The target is Transcription elongation factor A protein 1-like, from Euteleostomi.

Target sequence: MAKNQEVEYIAKKLDKMVHKKNTDGALDLLRELKNIKMSLETLQSTRVGMSVNAVRKHSSEEEVQTLAKVLIKSWKKLLDGAEGKPEEKEKKNEDSPVRSSSTSKGSDSTEKRSVAH

Starting antibody Fv, numbered sequentially along each chain: VH: QVQLVQSGAEVKKPGASVKVSCKASGYTFTNHFLNWVRQATGQGLEWMGWMKEYTGLTGYAQKFQGRVTMTRNTSISTAYMELSSLRSEDTAVYYCARELPLDVSGDSYAMDVWGQGTTVTVSS VL: QSVLTQPPSVSAAPGQKVTISCSGSSSNIGKNDVYWYQQLPGTAPKLLIYSNNKRPSGIPDRFSGSKSGTSATLGITGLQTGDEADYYCGTGDSSFGKEVVFGGGTKLTVL

Predicted structure:
């Protein structure tokens, strides 16, 4: 089964939970996401980071909020790497060939150099 | 050139509705959350809600739940905020503001780009 | 009264340093990142600091932020007359779901 399809399915379920104002079961879906080895391509194509953040914004459950923050932070490393490199050495590198870079910090008025790029 | 350009000032009677537009340019509209914040004359900032532009999913501040509706048209990169049942206390400048795209730490509400503001005056 | 407490005003001479405090609680500053906005007269707010102490591109390093416990501080050195503005702290607050809360604002006068 394609990892993109599984992640996309989870993202849609999370958005539906927030739409219905009922995030019961969100913790289990976040745990499924934690067990998936995430790639930059999957993050960008599925936009699951935005779905997890919407759950974090909506949920009053501390465990859901905490796991959502952990996931988003772990995925930020992949996004930072995509922005190209030698910006500051605290940024990690990754591999995706997506549009590039981080740029400067603070940047998205500057979109991270573009994209998540 | 990242910009948010809002619609012009509005004068309304109590009980009416107002719809403010916010057109984005210079970035990929659907990669961000957009917020609405208002400010009465001489007062502080008051958050109204967020919208995920990609899907139209929203979260409204409790104070405005039931009176505010946030929508968007992604084909023209434009967001809308409608506030109904207006009262004189709703007289304020209304801002749209983009959330910082790289701050996904779960604590992010940082708003890095703001529209110029739309003055809404509610008077009888 | 705002959820986050800021002094209503501060003042200092050109070239001097000021700090602006922002006091909150365990449900807001204690759990969430603090952001600072500058609002020049007649203009929209502008992001000065995010994630407690980081500056967006284009914000000079004479603006700084810090957070400790349930309080945060904006520091401004080398004051210029163009720094006269209102300054707002903001953060998330769990006590009303996931609301964004702001301080009441601090008017900086450069004398």
């Amino acid at each position: 089964m394609a990892k993109n399809q599984e992640v996309e399915y989870i993202a849609k379920k999370l958005d539906k939970m927030v739409h219905k104002k009922n995030t019961d079961g969100a913790l289990d879906l976040l745990r499924e996401l934690k067990n998936i080895k995430m790639s930059l391509e999957t993050l960008q194509s599925t936009r699951v980071g935005m779905s997890v953040n919407a759950v974090r914004k909506h949920s009053s459950e501390e465990e859901v909020q905490t796991l959502a923050k952990v996931l988003i932070k772990s995925w930020k490393k992949l996004l930072d790497g995509a922005e190209g490199k030698p910006e500051e050495k605290e940024k990690k590198n990754e591999d995706s060939p997506v549009r590039s870079s981080s740029t400067s910090k603070g940047s998205d008025s500057t979109e991270k150099r573009s994209v998540a790029h | 050139q990242v910009q948010l350009v809002q619609s012009g000032a509005e004068v309304k009677k109590p009980g009416a509705s107002v719809k403010v537009s916010c057109k984005a340019s210079g970035y990929t509209f659907t990669n961000h959350f957009l917020n609405w914040v208002r400010q009465a004359t001489g007062q502080g900032l008051e958050w109204m809600g967020w919208m995920k532009e990609y899907t139209g999913l929203t979260g409204y501040a409790q104070k405005f739940q039931g009176r505010v509706t946030m929508t968007r048209n992604t084909s023209i990169s434009t967001a809308y905020m409608e506030l109904s049942s207006l009262r004189s206390e709703d007289t304020a400048v209304y801002y749209c503001a983009r959330e910082l795209p790289l701050d996904v730490s779960g604590d992010s509400y940082a708003m890095d780009v703001w529209g110029q503001g739309t003055t809404v005056t509610v008077s009888s | 009264q705002s959820v986050l407490t800021q002094p209503p005003s501060v003042s200092a001479a050109p070239g001097q340093k000021v700090t602006i405090s922002c006091s909150g609680s365990s449900s807001n500053i204690g759990k969430n990142d603090v952001y600072w906005y500058q609002q020049l007269p007649g203009t929209a707010p502008k992001l000065l600091i995010y994630s407690n102490n980081k500056r967006p591109s284009g914000i000079p390093d004479r603006f700084s932020g810090s957070k400790s416990g349930t309080s945060a501080t904006l520091g401004i050195t080398g004051l210029q007359t163009g720094d006269e503005a209102d300054y707002y702290c903001g953060t998330g607050d769990s006590s009303f779901g996931k609301e964004v809360v702001f301080g009441g604002g601090t008017k900086l006068t450069v004398l």

Nothing here rests on binding measurements, and every structure and effect is a prediction.

Trial 1 makes the edits VH F33L + VL Y50F. In the starting design, VH F33 of CDR-H1 rests against target M50, A54 and K57, while the framework residue VL Y50 has no steady target contact. The modelled interface deteriorates, and the starting design remains the incumbent. The variant cannot be placed reliably on the target. Leucine may cover this patch less well than a flat ring, although the VL edit could also contribute.

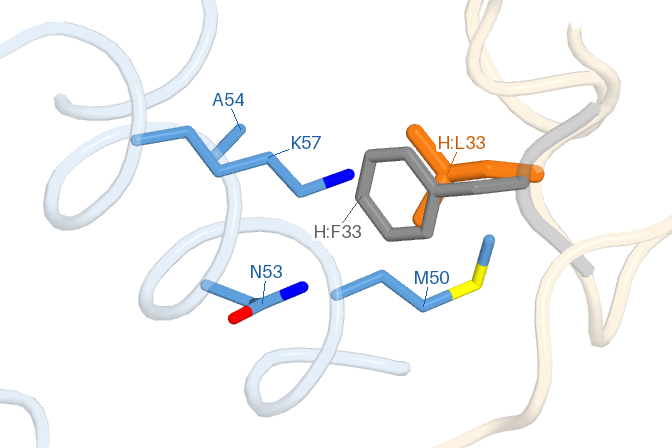
VH F33L beside target M50, A54 and K57, with the old side chain gray, the new one orange and target residues blue. Here and below, any dashes link polar atoms that lie close in one sampled model; a bond that most other predictions lack is treated as absent in the text.

Trial 2 is VH W50M, replacing a CDR-H2 tryptophan that lies against target A54 and K57. This is predicted to impair binding, so the tryptophan stays. With no trustworthy pose, there are no new contacts to inspect. A thin, flexible methionine probably cannot replace the broad surface that an indole offers to an alanine methyl group and a lysine's hydrocarbon stem.

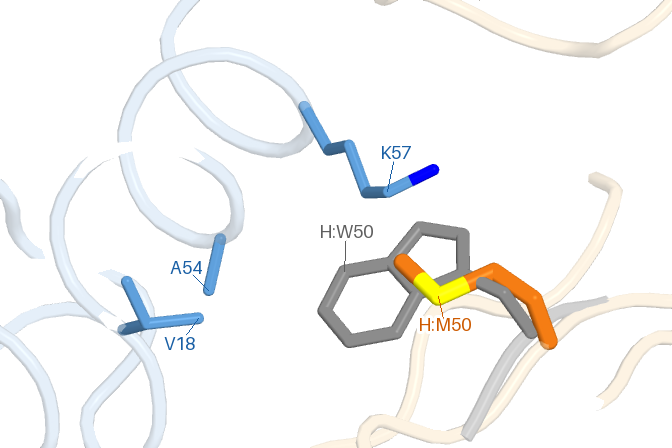
VH W50M, laid onto the earlier design's pose, near target V18, A54 and K57.

Trial 3 moves to CDR-H3 with VH L102Y, where the leucine only grazes target K76. The modelled interface improves, and the variant becomes the incumbent. The binder settles differently, with the tyrosine against target G49 and I72. Glycine has no side chain and leaves room on a helix surface, so the likely gain is close packing in place of a marginal contact.

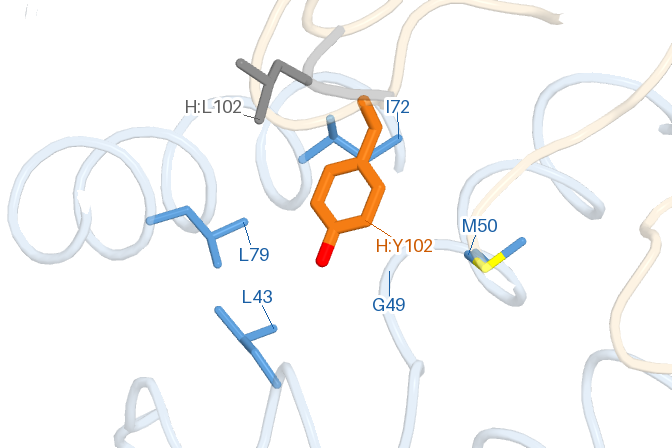
VH L102Y near target G49, I72 and L79, with the old binder laid onto the new pose.

Trial 4 combines VH Y54D + VL K54E. The CDR-H2 tyrosine leans on target R47, and the CDR-L2 lysine has no consistent partner. The pair is predicted to improve binding greatly, and both edits are carried forward. In the adjusted pose, VH D54 brushes target R47 and M50, VL E54 still lacks a steady contact, and VH K52 loses its hydrogen bond to target S51. These contacts do not explain so large a gain. Both edits make the binder more negative, which may suit a site rich in lysine and arginine, but neither can be credited alone.

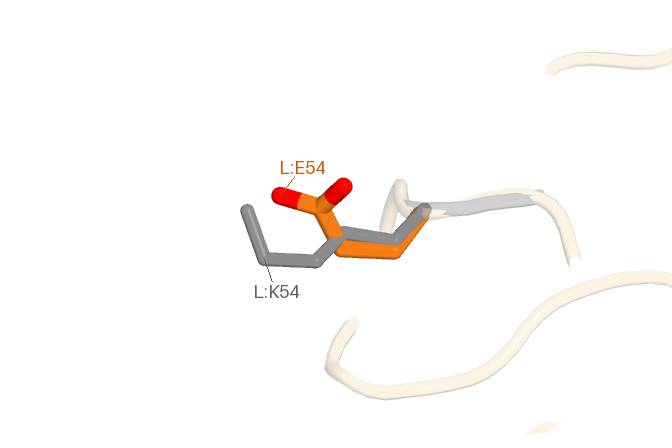
VL K54E, with the old binder laid onto the new pose and no target residue near enough to draw.

Trial 5 tests VH Y102V, at a tyrosine that now touches target G49, I72 and L79. Predicted binding is about the same, and the incumbent keeps its tyrosine. Valine meets target N53 and I72 as the pose moves, while VH D107 leaves target R56. A ring therefore seems unnecessary here. What valine and tyrosine share, and the original leucine lacks, is contact with target I72.

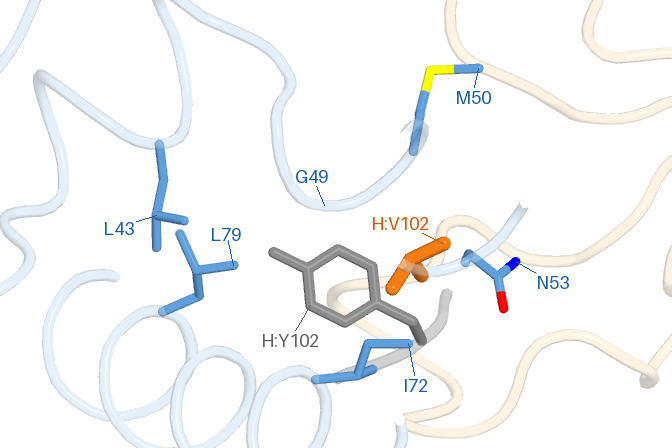
VH Y102V among target G49, N53, I72 and L79.

Trial 6 pairs VH H32S + VH K52N. The CDR-H1 histidine makes only light contact with target M50, whereas the CDR-H2 lysine lies against that methionine and forms a salt bridge with target D15. The modelled interface deteriorates sharply, and both edits are dropped. No dependable pose emerges. Asparagine is short and neutral, so losing the salt bridge is a plausible cause, though the histidine may also help shape its loop.

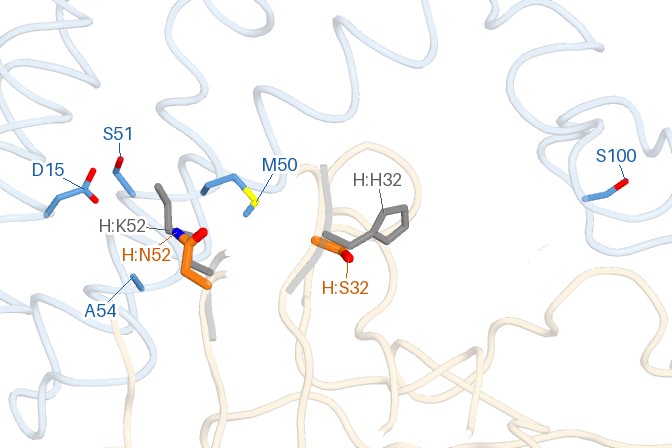
VH H32S + VH K52N near target D15, M50, S51 and A54.

Trial 7 introduces VH D54S + VL S57G. The aspartate sits just within reach of target R47 and M50, and the CDR-L2 serine has no stable contact. These edits are predicted to impair binding severely, leaving the incumbent in place. VH S54 holds no steady contact, and VL G57 skims target S107 and D108. As the binder moves, VH K52 regains its hydrogen bond to target S51 and VH D107 loses target R56. Together with trial 4, this suggests that negative charge near target R47 matters, although a loop loosened by glycine could share the blame.

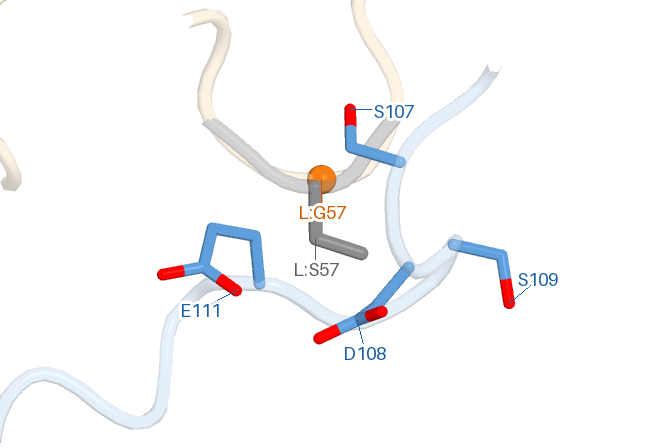
VL S57G near target S107 and D108, with the old binder laid onto the new pose.

Trial 8 is VH E99T + VL S94D. The CDR-H3 glutamate forms a salt bridge with target K57, and the CDR-L3 serine lightly touches target S60 and Q65. A large deterioration of the modelled interface follows, so neither edit is kept. VH T99 has no lasting partner, and VL D94 only grazes target Q65. The altered pose also separates VH Y102 from target I72 and VH D107 from target R56. The missing salt bridge is the likeliest cause, but the paired edits leave that unproven.

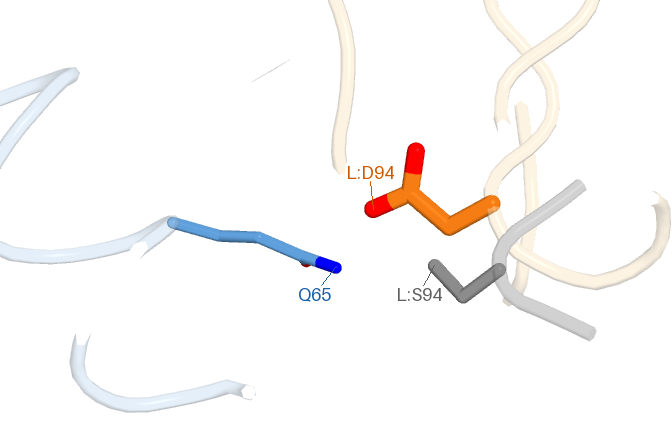
VL S94D beside target Q65.

Trial 9 changes two CDR-H3 residues, VH D107Q + VH Y109W, which rest against target R56 and K57 respectively. The combination is predicted to impair binding and is set aside. In a shifted pose, the tryptophan still meets target K57, while the glutamine touches target R56 and K69 and makes a backbone hydrogen bond to the arginine. Added contacts evidently need not mean a better design. Removing a negative charge beside basic residues, or fitting in a larger ring, may cost more than those contacts return.

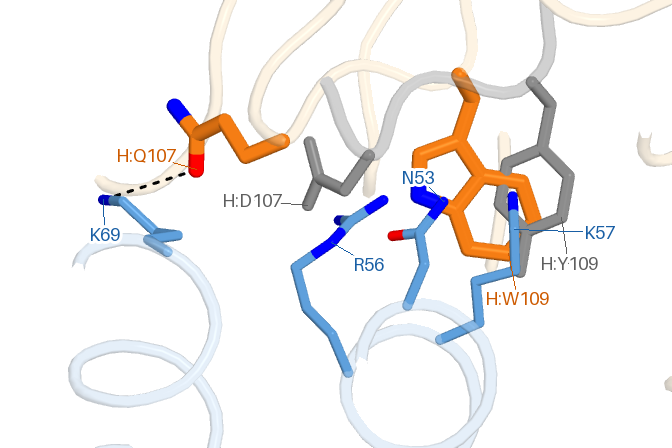
VH D107Q + VH Y109W beside target N53, R56, K57 and K69.

Trial 10 makes the edit VL K98P in CDR-L3. This lysine contacts target K57 and holds its positive charge close to target R56. The modelled interface is neither better nor worse to any clear degree, and the incumbent stands. With the binder repositioned, proline lies along target K57, H58, S59 and S60. Relief from charge repulsion might be offset by proline's constraint on the backbone, but the contacts alone do not account for the tie.

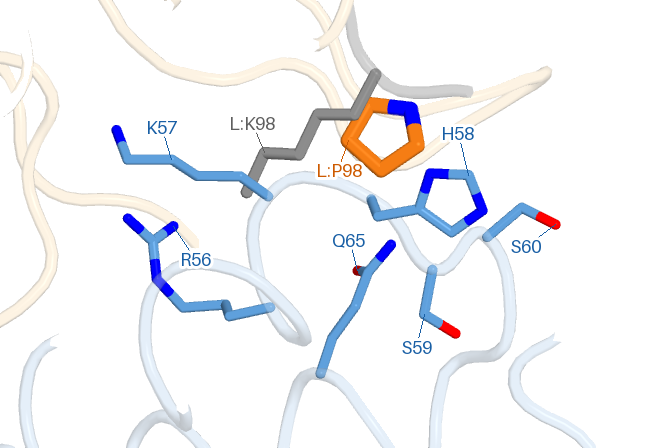
VL K98P alongside target R56, K57, H58, S59 and S60.

Trial 11 tries VH D103L, at a CDR-H3 aspartate pressed against target L79. The edit is predicted to improve binding and joins the incumbent. Leucine now lies against target W75, and the accompanying shift gives VH V104 a backbone hydrogen bond to target K76, while VH Y102 leaves target L79. A carboxylate gives up favorable contact with water when it meets a nonpolar surface, so a hydrocarbon side chain is probably the better match.

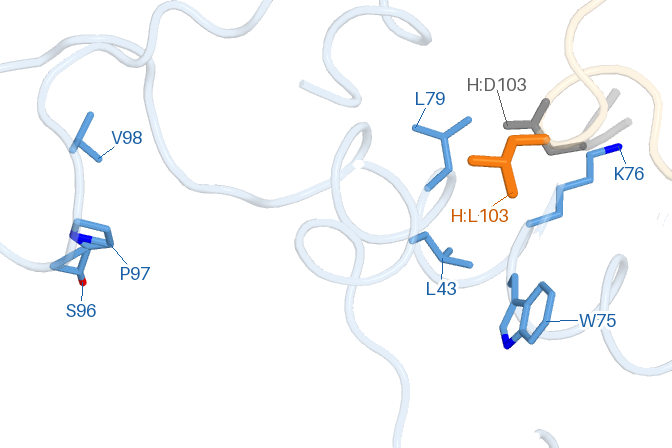
VH D103L near target L43, W75, K76 and L79.

Trial 12 repeats VL K98P on the updated incumbent, where the lysine still touches target K57 and sits near target R56. Predicted binding hardly changes, so the lysine is retained. The pose adjusts and proline meets target K57, H58 and S59. The same result in two backgrounds suggests that this lysine is neither a major asset nor a major burden.

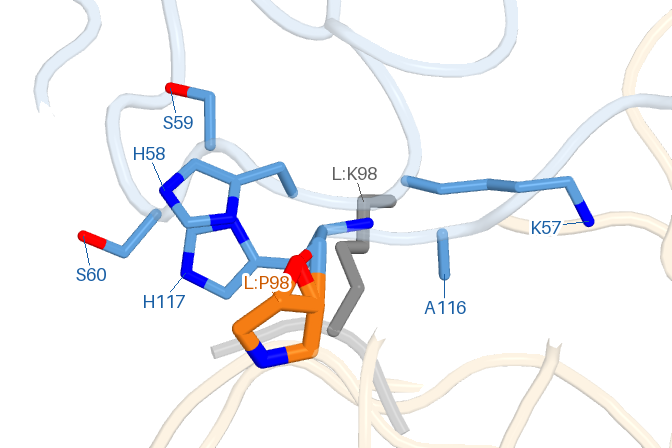
VL K98P near target K57, H58 and S59, with the old binder laid onto the new pose.

Trial 13 joins VH F33N + VH E99D. The phenylalanine covers target M50, N53, A54 and K57, and the glutamate pairs with the charge of that same lysine. Here the modelled interface deteriorates badly, and the incumbent is unchanged. The variant's placement is too uncertain to read contacts from. Asparagine gives up the aromatic surface, and aspartate keeps the charge on a shorter arm. Either could matter, in line with trials 1 and 8, but neither position is edited alone.

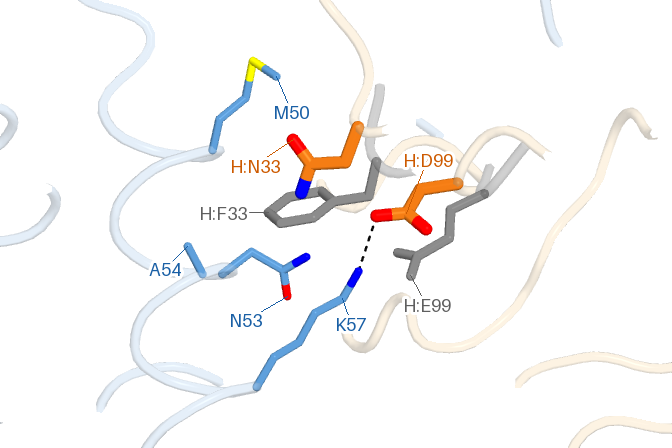
VH F33N + VH E99D with target M50, N53, A54 and K57.

Trial 14 applies VH Y102V + VH Y109D. The first tyrosine contacts target G49 and I72, and the second rests on target K57. The modelled interface improves, making this variant the incumbent. In the new pose, valine fits against target M50, N53 and I72, and aspartate forms salt bridges with target R56 and K57. Because the valine edit alone is neutral in trial 5, the aspartate probably supplies the gain, with the caveat that the neighboring VH 103 has changed since then.

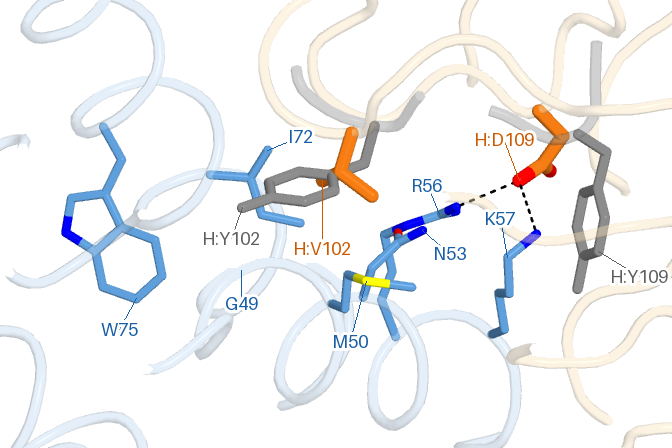
VH Y102V + VH Y109D among target M50, N53, R56, K57 and I72.

Trial 15 edits CDR-L1 with VL K31H + VL D33K. The lysine has a salt bridge to target E62 and a backbone hydrogen bond to target K69, while the aspartate has no regular partner. Predicted binding stays roughly level, and the edits are not adopted. After a change of pose, VL H31 just reaches target K69, VL K33 makes no steady contact, and VL S94 loses its hydrogen bond to target Q65. These polar contacts may contribute little, perhaps because water readily replaces them.

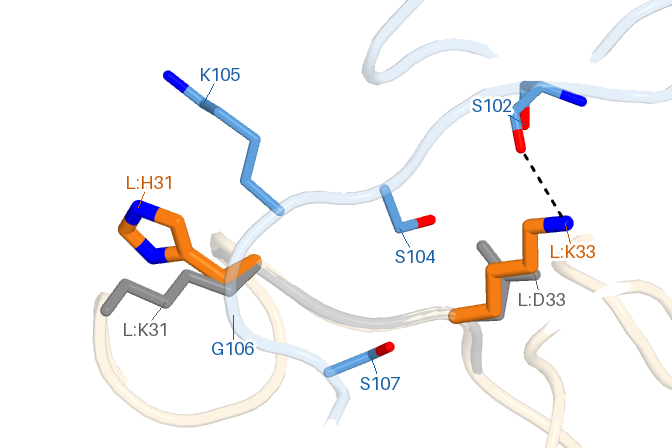
VL K31H + VL D33K near target S104, K105 and S107, with the old binder laid onto the new pose.

The best design overall is the incumbent from trial 14, which is predicted to bind far better than the start. It differs from the start by VH Y54D + VH L102V + VH D103L + VH Y109D + VL K54E. Its interface is modelled with confidence and includes a salt bridge between VH D54 and target R47.

Final design: VH: QVQLVQSGAEVKKPGASVKVSCKASGYTFTNHFLNWVRQATGQGLEWMGWMKEDTGLTGYAQKFQGRVTMTRNTSISTAYMELSSLRSEDTAVYYCARELPVLVSGDSDAMDVWGQGTTVTVSS VL: QSVLTQPPSVSAAPGQKVTISCSGSSSNIGKNDVYWYQQLPGTAPKLLIYSNNERPSGIPDRFSGSKSGTSATLGITGLQTGDEADYYCGTGDSSFGKEVVFGGGTKLTVL

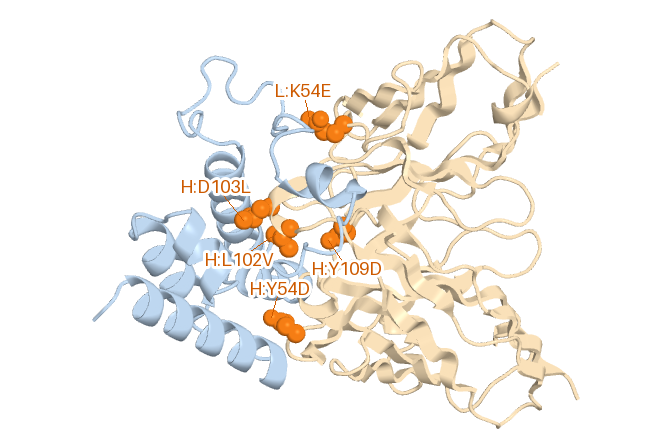
The whole final complex, with the target pale blue, the binder pale orange and side chains that differ from the start as orange spheres.

For this target, the predictions favor acidic side chains facing its basic residues: VH D54 at target R47, VH E99 at target K57, VH D109 at target R56 and K57, and probably VH D107 beside target R56. The polarity reverses at target D15, which is matched by VH K52.

They also favor aromatic rings at VH 33 and VH 50 over target A54 and K57, valine or tyrosine at VH 102 to reach target I72, and a nonpolar leucine at VH 103 against target L43 and W75. VL 31 and VL 98 appear more tolerant. The changes to avoid are replacing those two rings with smaller side chains, putting an acid at VH 103, and removing the matched VH charges, although the case for most individual charges and for VH F33 rests on paired edits.